Varying a nanobody against a DUF7669 protein

The starting design is a 118-residue nanobody for which modelling finds no reliable placement on its target, a DUF7669 domain-containing protein from Bacillales. Every structure and binding effect here is computed rather than measured.

Target sequence: MDKKNRTSCRDEMLQVVKQLVKTKGKNEFSAQEVLDEMRSAGTSYKESTIRTHLTSKCCVGTKQHHQTVYDDYARIGHGLYALVHLSDAM

Starting nanobody: QWQLVESGGGLVQAGGSLRLSCTASGFTVSDFNNGWYRQTAGNEREWVAFIGRSGRTIYADSVKGRFTISRDNAKNTVYLQMNSLKPEDTAVYYCATFNDIDPGNESWGQGTPVTVSS

Structure prediction before any mutation:
């Protein structure tokens, strides 16, 4: 088994969130829902890493903080997020 | 100070159309993400549509295919084109600009009421 090819937090989270949106039938989710689903899937990533990815690194529109690297998610309300690329999930 | 002013609301019959405008002053709308929200009496504000800095748009399931969010950067204005309106679309519509990811740094307009009669 090649440990050097482990799934990144970003990729694990995308897989989990796509399934979450599909299961819910709705493109809306909270940080807690993402965390719960990643833990249920057996993630090795810490809560703080997951939350930072969702709220900053992978979330559109954090220009003032210069933290955004990917545009996977958008904040659509207080504590509420959506997949930017919904067609890929459905 | 950052300001957002909504306009274009009114009374319209079911099946009709309205175009809402949200004009910003004090900042450039294209530097940030923008959204439309709506609220009925006694309920929490509901997200309707999102437009990101890149121009990417996302819609709530209840309005997808009927509403279109757009932006005119020369006029510093965000639009919501609402077609095939239903009585359930009756609400006060608000636009918002997010200047960071922290909920306390949002800018909101005062709202424009929309009434859809059957």
């Amino acid at each position: 088994m090649d440990k050097k090819n482990r799934t990144s937090c970003r990729d694990e989270m995308l897989q989990v969130v796509k399934q979450l949106v599909k299961t819910k039938g709705k493109n809306e989710f909270s940080a807690q829902e993402v965390l719960d689903e990643m833990r249920s899937a057996g993630t090795s990533y810490k809560e703080s890493t997951i939350r930072t990815h969702l709220t900053s690194k992978c979330c559109v529109g954090t220009k003032q903080h210069h933290q955004t690297v990917y545009d996977d998610y958008a904040r659509i309300g207080h504590g509420l997020y959506a997949l930017v690329h919904l067609s890929d999930a459905m | 100070q950052w300001q957002l002013v909504e306009s274009g609301g009114g009374l319209v019959q079911a099946g009709g159309s309205l175009r809402l405008s949200c004009t910003a002053s004090g900042f450039t709308v294209s530097d940030f993400n923008n959204g439309w929200y709506r609220q009925t009496a006694g309920n929490e504000r509901e997200w309707v549509a999102f437009i990101g800095r890149s121009g990417r748009t996302i819609y709530a399931d209840s309005v997808k295919g009927r509403f279109t969010i757009s932006r005119d950067n020369a006029k510093n204005t965000v639009y919501l084109q609402m077609n095939s309106l239903k009585p359930e679309d009756t609400a006060v519509y608000y636009c918002a600009t997010f200047n960071d990811i922290d909920p306390g740094n949002e800018s909101w307009g005062q709202g424009t009421p929309v009434t859809v009669s059957s």

Each variant is built from the incumbent, the best design so far, and compared with it. Mutations are always in the nanobody, whose binding loops are CDR1, CDR2 and CDR3.

What happens when F98Q replaces an aromatic ring in CDR3 with an amide?

Prediction: Computed binding goes up sharply, and this variant becomes the incumbent. The nanobody now takes a defined position, with Gln98 hydrogen-bonded to the backbone of target Arg75. A phenylalanine side chain cannot make that bond, which may explain the gain.

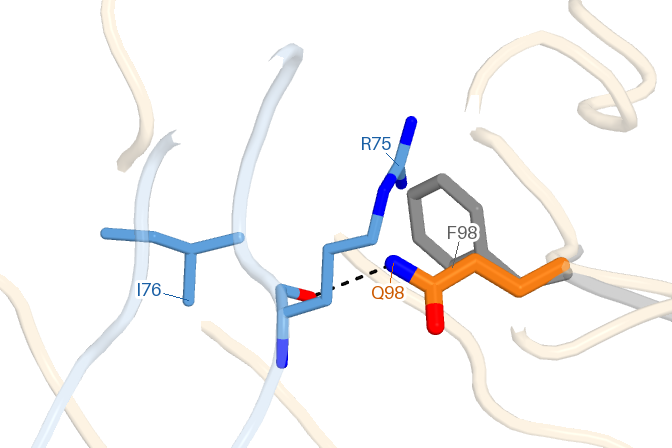
F98Q beside target Arg75 and Ile76, with the old side chain gray, the new one orange and target residues blue. Dashes in these pictures mark polar contacts in a single prediction; some don't hold up in repeat predictions, and the text doesn't count them.

How does R53M+E106D fare, removing a charge from CDR2 and shortening an acid in CDR3?

Prediction: Predicted binding is much stronger, and both mutations carry forward. Arg53 lay against target Thr62 and Lys63, whereas Met53 rests on Thr62 alone. Asp106 keeps the salt bridge to target Arg75. Elsewhere, binder Asn33 gains a hydrogen bond to the backbone of target Gly61, and binder Pro103 settles against Arg75. This comparison cannot divide the credit.

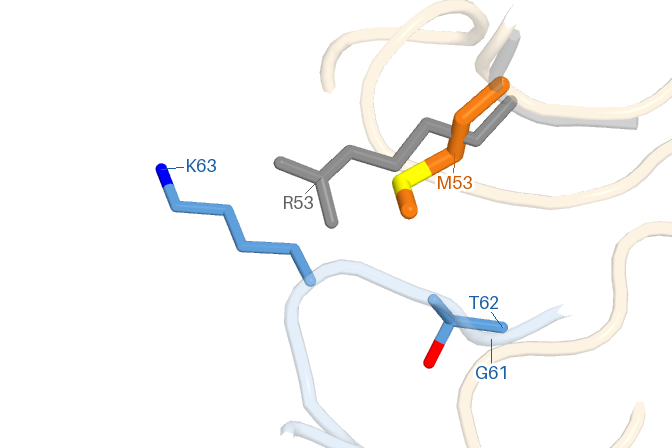
R53M near target Gly61, Thr62 and Lys63.

What if V29A+M53R trims a CDR1 side chain and restores the arginine?

Prediction: Computed binding falls steeply, so the incumbent stays. Neither residue at position 29 touches the target consistently. Arg53 trades methionine's contact with target Thr62 for Gly61 and Lys63, bonding to the Gly61 backbone. Binder Arg56 gains a salt bridge to target Asp71, but binder Asp31 loses its hold on Lys63.

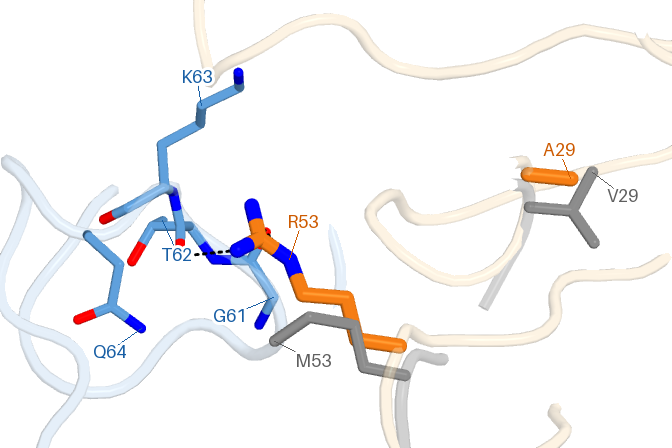
V29A+M53R with target Gly61 through Gln64.

Where does N33V+I101L lead, with a nonpolar residue in CDR1 and different branching in CDR3?

Prediction: Predicted binding is far weaker. Asn33 bonded to target Gly61, while Ile101 lay against target His65 and bonded through its backbone to Arg75. The variant has no dependable placement. Valine cannot replace asparagine's side-chain bond, though either mutation could be responsible.

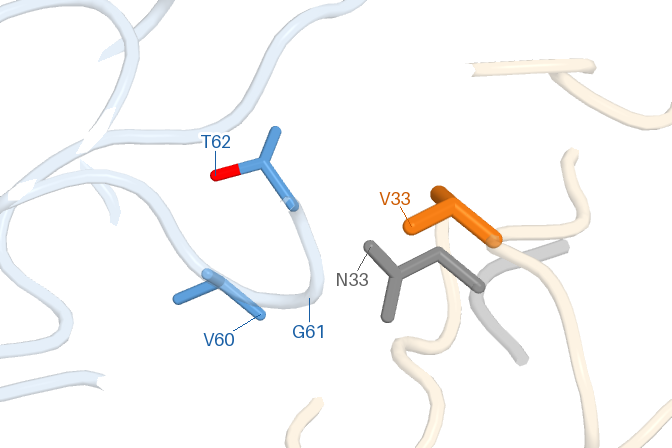
N33V beside target Val60, Gly61 and Thr62.

What does M53R do by itself?

Prediction: Computed binding goes down a long way, isolating methionine's advantage over arginine. Arg53 replaces packing against target Thr62 with bonds to the Gly61 and Thr62 backbones. However, binder Asp31 loses its backbone bond and salt bridge to target Lys63, and binder Phe32 also parts from that lysine. A positive charge close to Lys63 plausibly unsettles this patch.

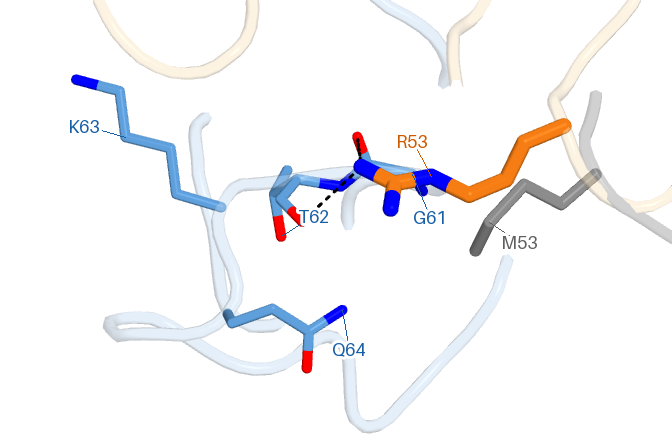
M53R alongside target Gly61 through Gln64.

How about N33D+P103S, putting an acid in CDR1 and a serine in CDR3?

Prediction: The pair greatly weakens predicted binding, and no clear binding arrangement emerges. Asn33 bonded to the backbone of target Gly61, and Pro103 rested against target Arg75 and His78. Aspartate lacks asparagine's hydrogen-bond donor and serine lacks proline's rigid ring, so either loss could matter.

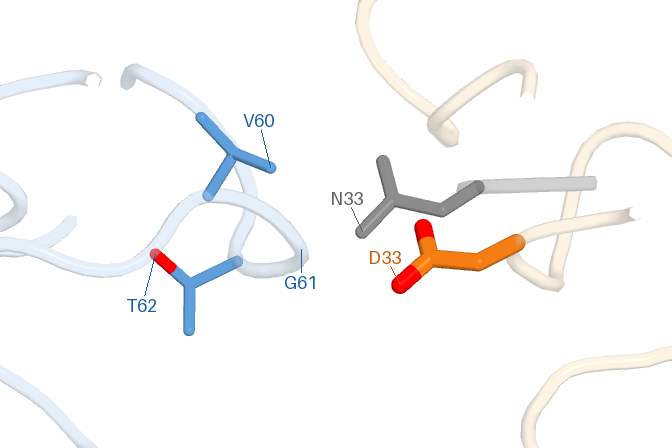
N33D near target Val60 through Thr62.

What comes of placing small hydroxyl side chains in CDR1 with D31S+N33T?

Prediction: Computed binding drops heavily. The incumbent holds target Lys63 through Asp31 and target Gly61 through Asn33, but the variant cannot be placed with confidence. Both mutations affect the grip on the same target loop, and their effects cannot be separated here.

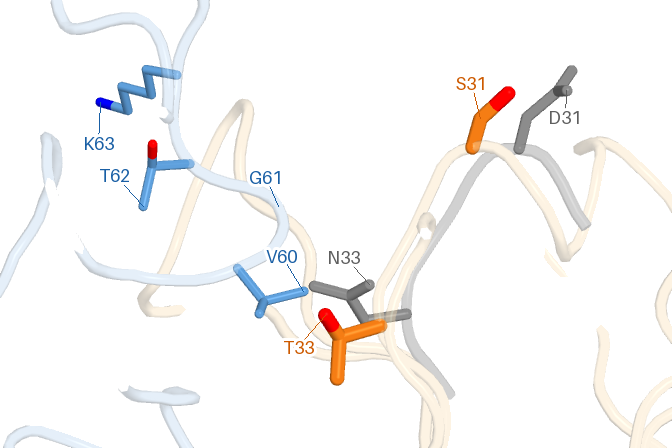
D31S+N33T with target Val60 through Lys63.

Which way does M53N+D100Y go, with an amide in CDR2 and a large ring in CDR3?

Prediction: Predicted binding is much weaker. Met53 sat against target Thr62, and the Asp100 backbone bonded to target Arg75. Their replacements only graze the target loop around Thr62. Binder Phe32, Asn33 and Asn99 lose interactions with that loop too, which a new salt bridge from binder Arg56 to target Asp71 apparently cannot offset.

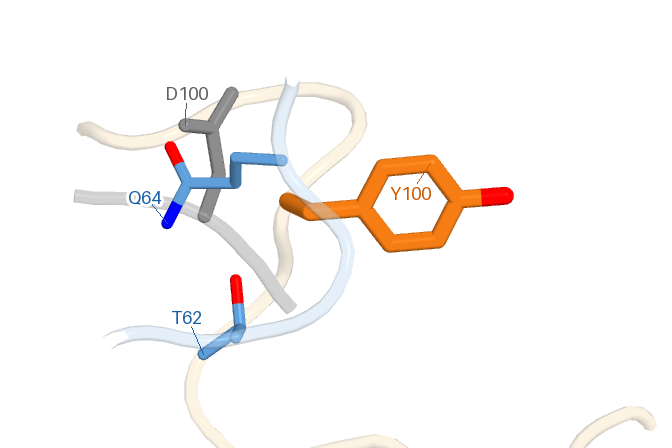
D100Y beside target Thr62 and Gln64.

What is the effect of I58V, which removes a carbon from a CDR2 side chain?

Prediction: Computed binding is about the same, and the incumbent stays. Valine meets target Val84 as isoleucine did, and binder Arg56 picks up contact with target His85. Either branched hydrophobic residue seems adequate here.

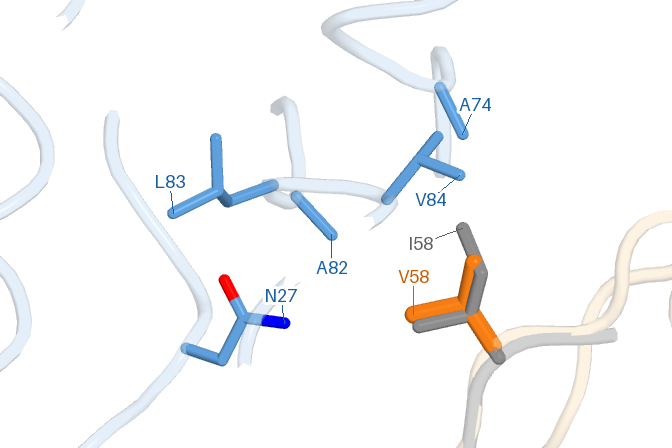
I58V with target Asn27, Ala74 and Ala82 through Val84.

And if F50N exchanges a CDR2 ring for a small amide?

Prediction: Predicted binding weakens greatly, leaving the nanobody's position uncertain. Phe50 covered target Val60 and Ala74. Asparagine is probably too short and polar to fill that hydrophobic site.

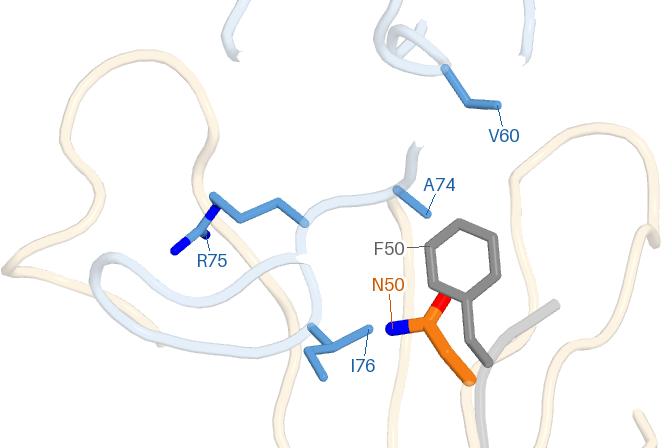
F50N among target Val60, Ala74, Arg75 and Ile76.

What follows when D31N neutralizes an acid in CDR1?

Prediction: Computed binding holds roughly level, and the incumbent keeps Asp31. Asparagine gives up the salt bridge to target Lys63 but preserves the packing and the backbone-to-backbone hydrogen bond. The charge therefore looks dispensable, and losing this bridge is unlikely to explain M53R on its own.

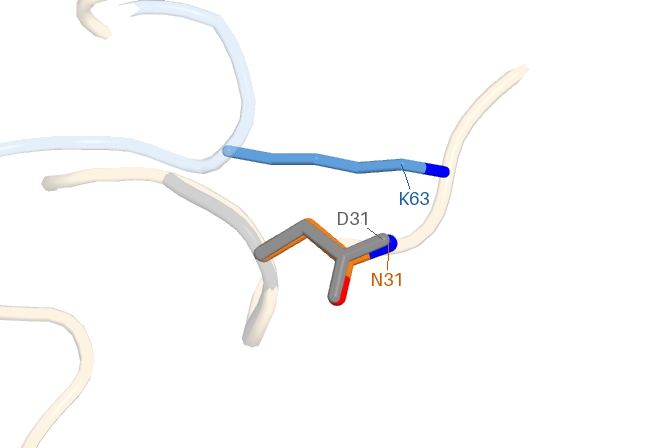
D31N next to target Lys63.

How does N33T behave alone?

Prediction: It makes predicted binding far weaker, with no trustworthy placement. Threonine is polar, but it is shorter than asparagine and branches near the backbone. Together with the valine and aspartate variants, this suggests that the bond to target Gly61 needs a donor with asparagine's reach and shape.

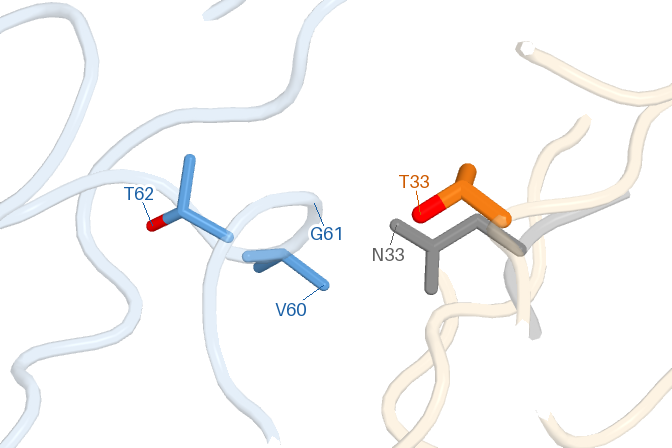
N33T beside target Val60, Gly61 and Thr62.

What do alanines in CDR1 and CDR3 bring in V29A+N99A?

Prediction: Computed binding goes up, making this variant the incumbent. Position 29 still has no lasting target contact. Ala99 keeps Asn99's hydrogen bond to target Thr62, since it comes from the binder's backbone, and binder Phe32 gains contact with Thr62. Smaller side chains may let the loops settle, but the contacts do not show which mutation helps.

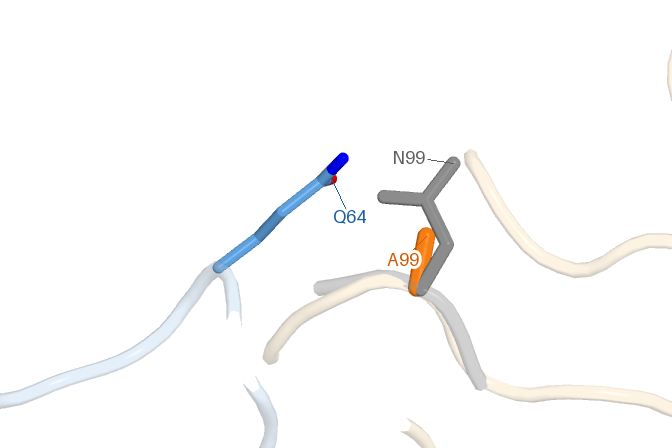
N99A near target Gln64.

What if D106G removes a CDR3 side chain altogether?

Prediction: Predicted binding is much weaker, and the complex has no reliable geometry. Asp106 formed a salt bridge with target Arg75, as glutamate did before it. Glycine offers no charge and may also loosen the loop.

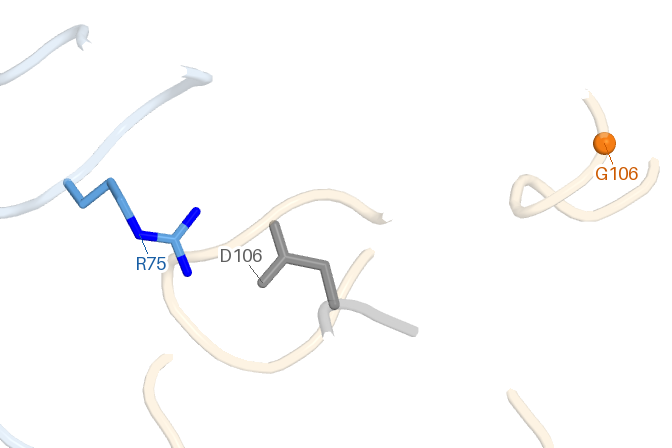
D106G and target Arg75, with the variant laid onto the earlier design's pose.

How does CDR3 take a tyrosine and a proline in Q98Y+I101P?

Prediction: Computed binding goes down sharply. Tyr98 bonds and packs with target Ile76, where Gln98 engaged Arg75. Pro101 still touches target His65 but lacks Ile101's backbone bond to Arg75, possibly because proline has no backbone NH. Binder Pro103 also leaves Arg75, and binder Phe50 shifts from target Val60 to Ile76. Either mutation could drive this rearrangement.

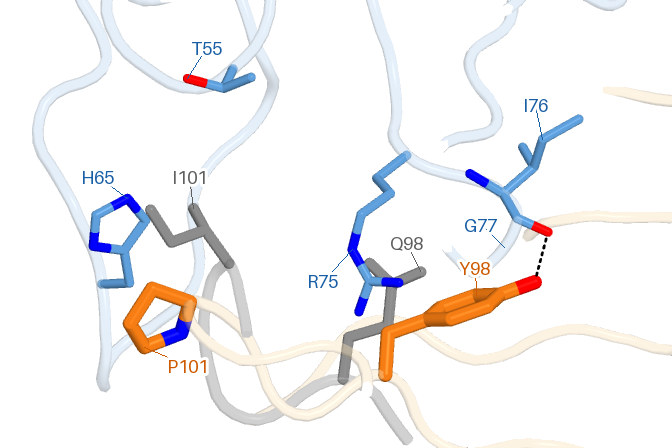
Q98Y+I101P with target Thr55, His65 and Arg75 through Gly77.

What about R56T+I58Y, shrinking one CDR2 residue and enlarging another?

Prediction: A large fall in computed binding follows, and the nanobody finds no convincing position. Both original residues leaned on target Val84. Tyrosine may crowd a site that accepts isoleucine or valine, or threonine may fall short of it.

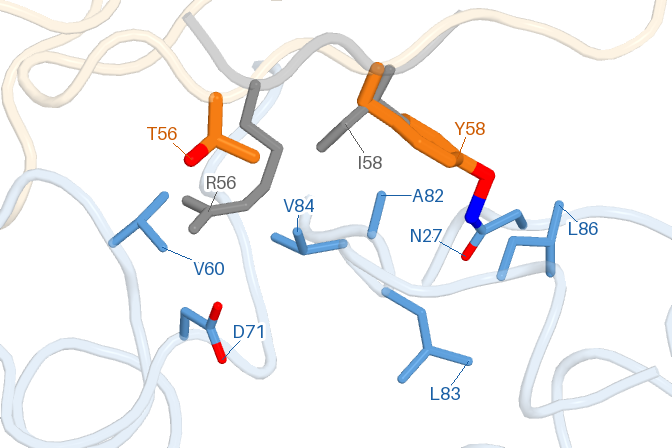
R56T+I58Y among target residues including Val60, Asp71 and Val84.

What happens when M53Y+R56H brings rings into CDR2?

Prediction: Predicted binding is essentially unchanged, so the incumbent remains. Tyr53 extends methionine's contact with target Thr62 to Gly61 and Lys63. His56 keeps arginine's contact with target Val84 and adds a hydrogen bond to Asp71, while binder Phe32 loses Thr62. In this pairing, position 53 accepts a bulky neutral residue, hinting that arginine's difficulty there is its charge.

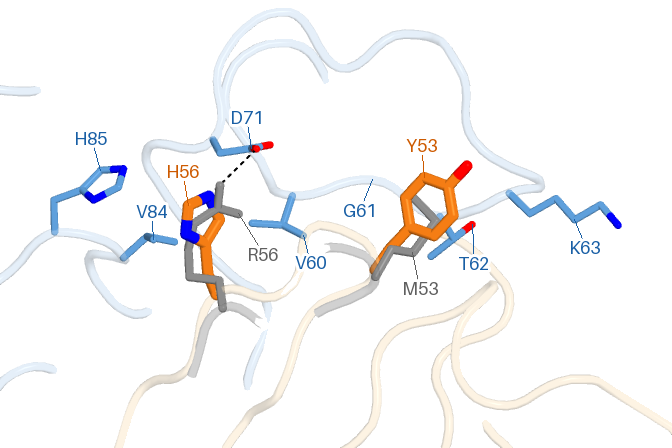
M53Y+R56H with target residues including Gly61 through Lys63, Asp71 and Val84.

Where does N33T+P103V leave things, with branched residues in CDR1 and CDR3?

Prediction: Computed binding is far lower. Asn33 bonded to target Gly61 and Pro103 lay against target Arg75 and His78, but the variant's placement is unresolved. N33T alone was already damaging, so this says little about valine at 103.

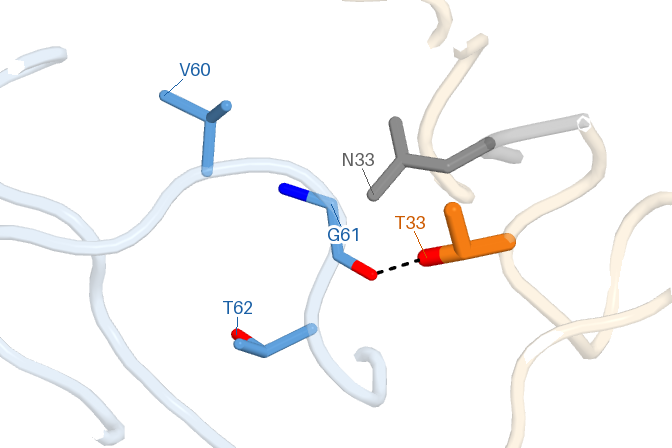
N33T with target Val60 through Thr62.

How does F32W+I101L turn out, enlarging a CDR1 ring and moving a branch in CDR3?

Prediction: Predicted binding is much weaker. Phe32 spanned target Thr62, Lys63 and Gln64, while Trp32 meets only Gln64. Leu101 lies against target Ile76 and Gly77, giving up His65 and the backbone bond to Arg75. Binder Ala99 also loses its bond to Thr62. Shape seems to matter beyond hydrophobicity, although neither mutation is tested alone.

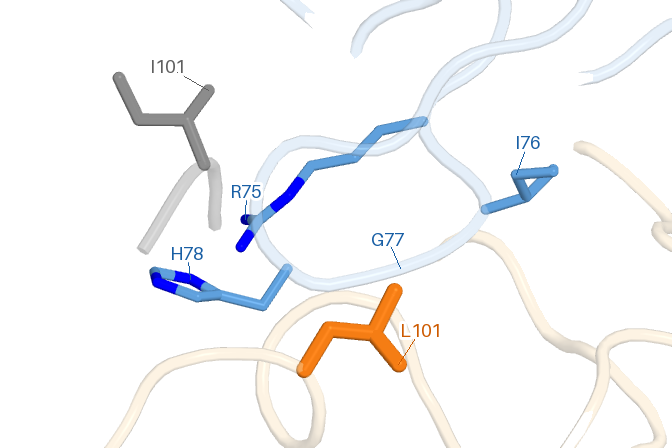
I101L near target Arg75 through His78, with the old binder laid onto the new pose.

The best design overall is the incumbent carrying V29A+R53M+F98Q+N99A+E106D. Its predicted binding is far stronger than the start's, and its interface is modelled with confidence.

Final nanobody: QWQLVESGGGLVQAGGSLRLSCTASGFTASDFNNGWYRQTAGNEREWVAFIGMSGRTIYADSVKGRFTISRDNAKNTVYLQMNSLKPEDTAVYYCATQADIDPGNDSWGQGTPVTVSS

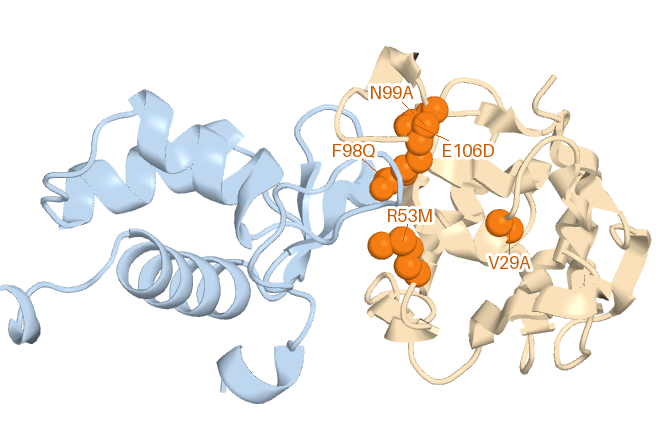
The final complex, with the target pale blue, the binder pale orange and side chains that differ from the start as orange spheres.

What, then, does this target want? The predictions favor a binder that holds both the target's Val60 to His65 loop and its strand around Arg75. At the loop, they favor asparagine at binder position 33 and a sizeable neutral residue, such as methionine, at 53. Binder Phe32 and Ile101 supply packing, position 31 accepts an acid or its amide, and alanine suffices for the backbone bond at 99.

Around target Arg75, they favor glutamine at 98 for the backbone and an acid at 106 for the charge, with binder Pro103 alongside. Hydrophobic cover comes from binder Phe50 over target Val60 and Ala74, and from isoleucine or valine at 58 against target Val84. The nanobody's framework residues Tyr37 and Trp47, never varied here, rest on target Ile76.

The predictions argue against arginine at 53, threonine at 33, asparagine at 50, phenylalanine at 98 and glycine at 106. Replacing Phe32, Asp100, Ile101 or Pro103 also looks risky, though that evidence comes only from paired mutations.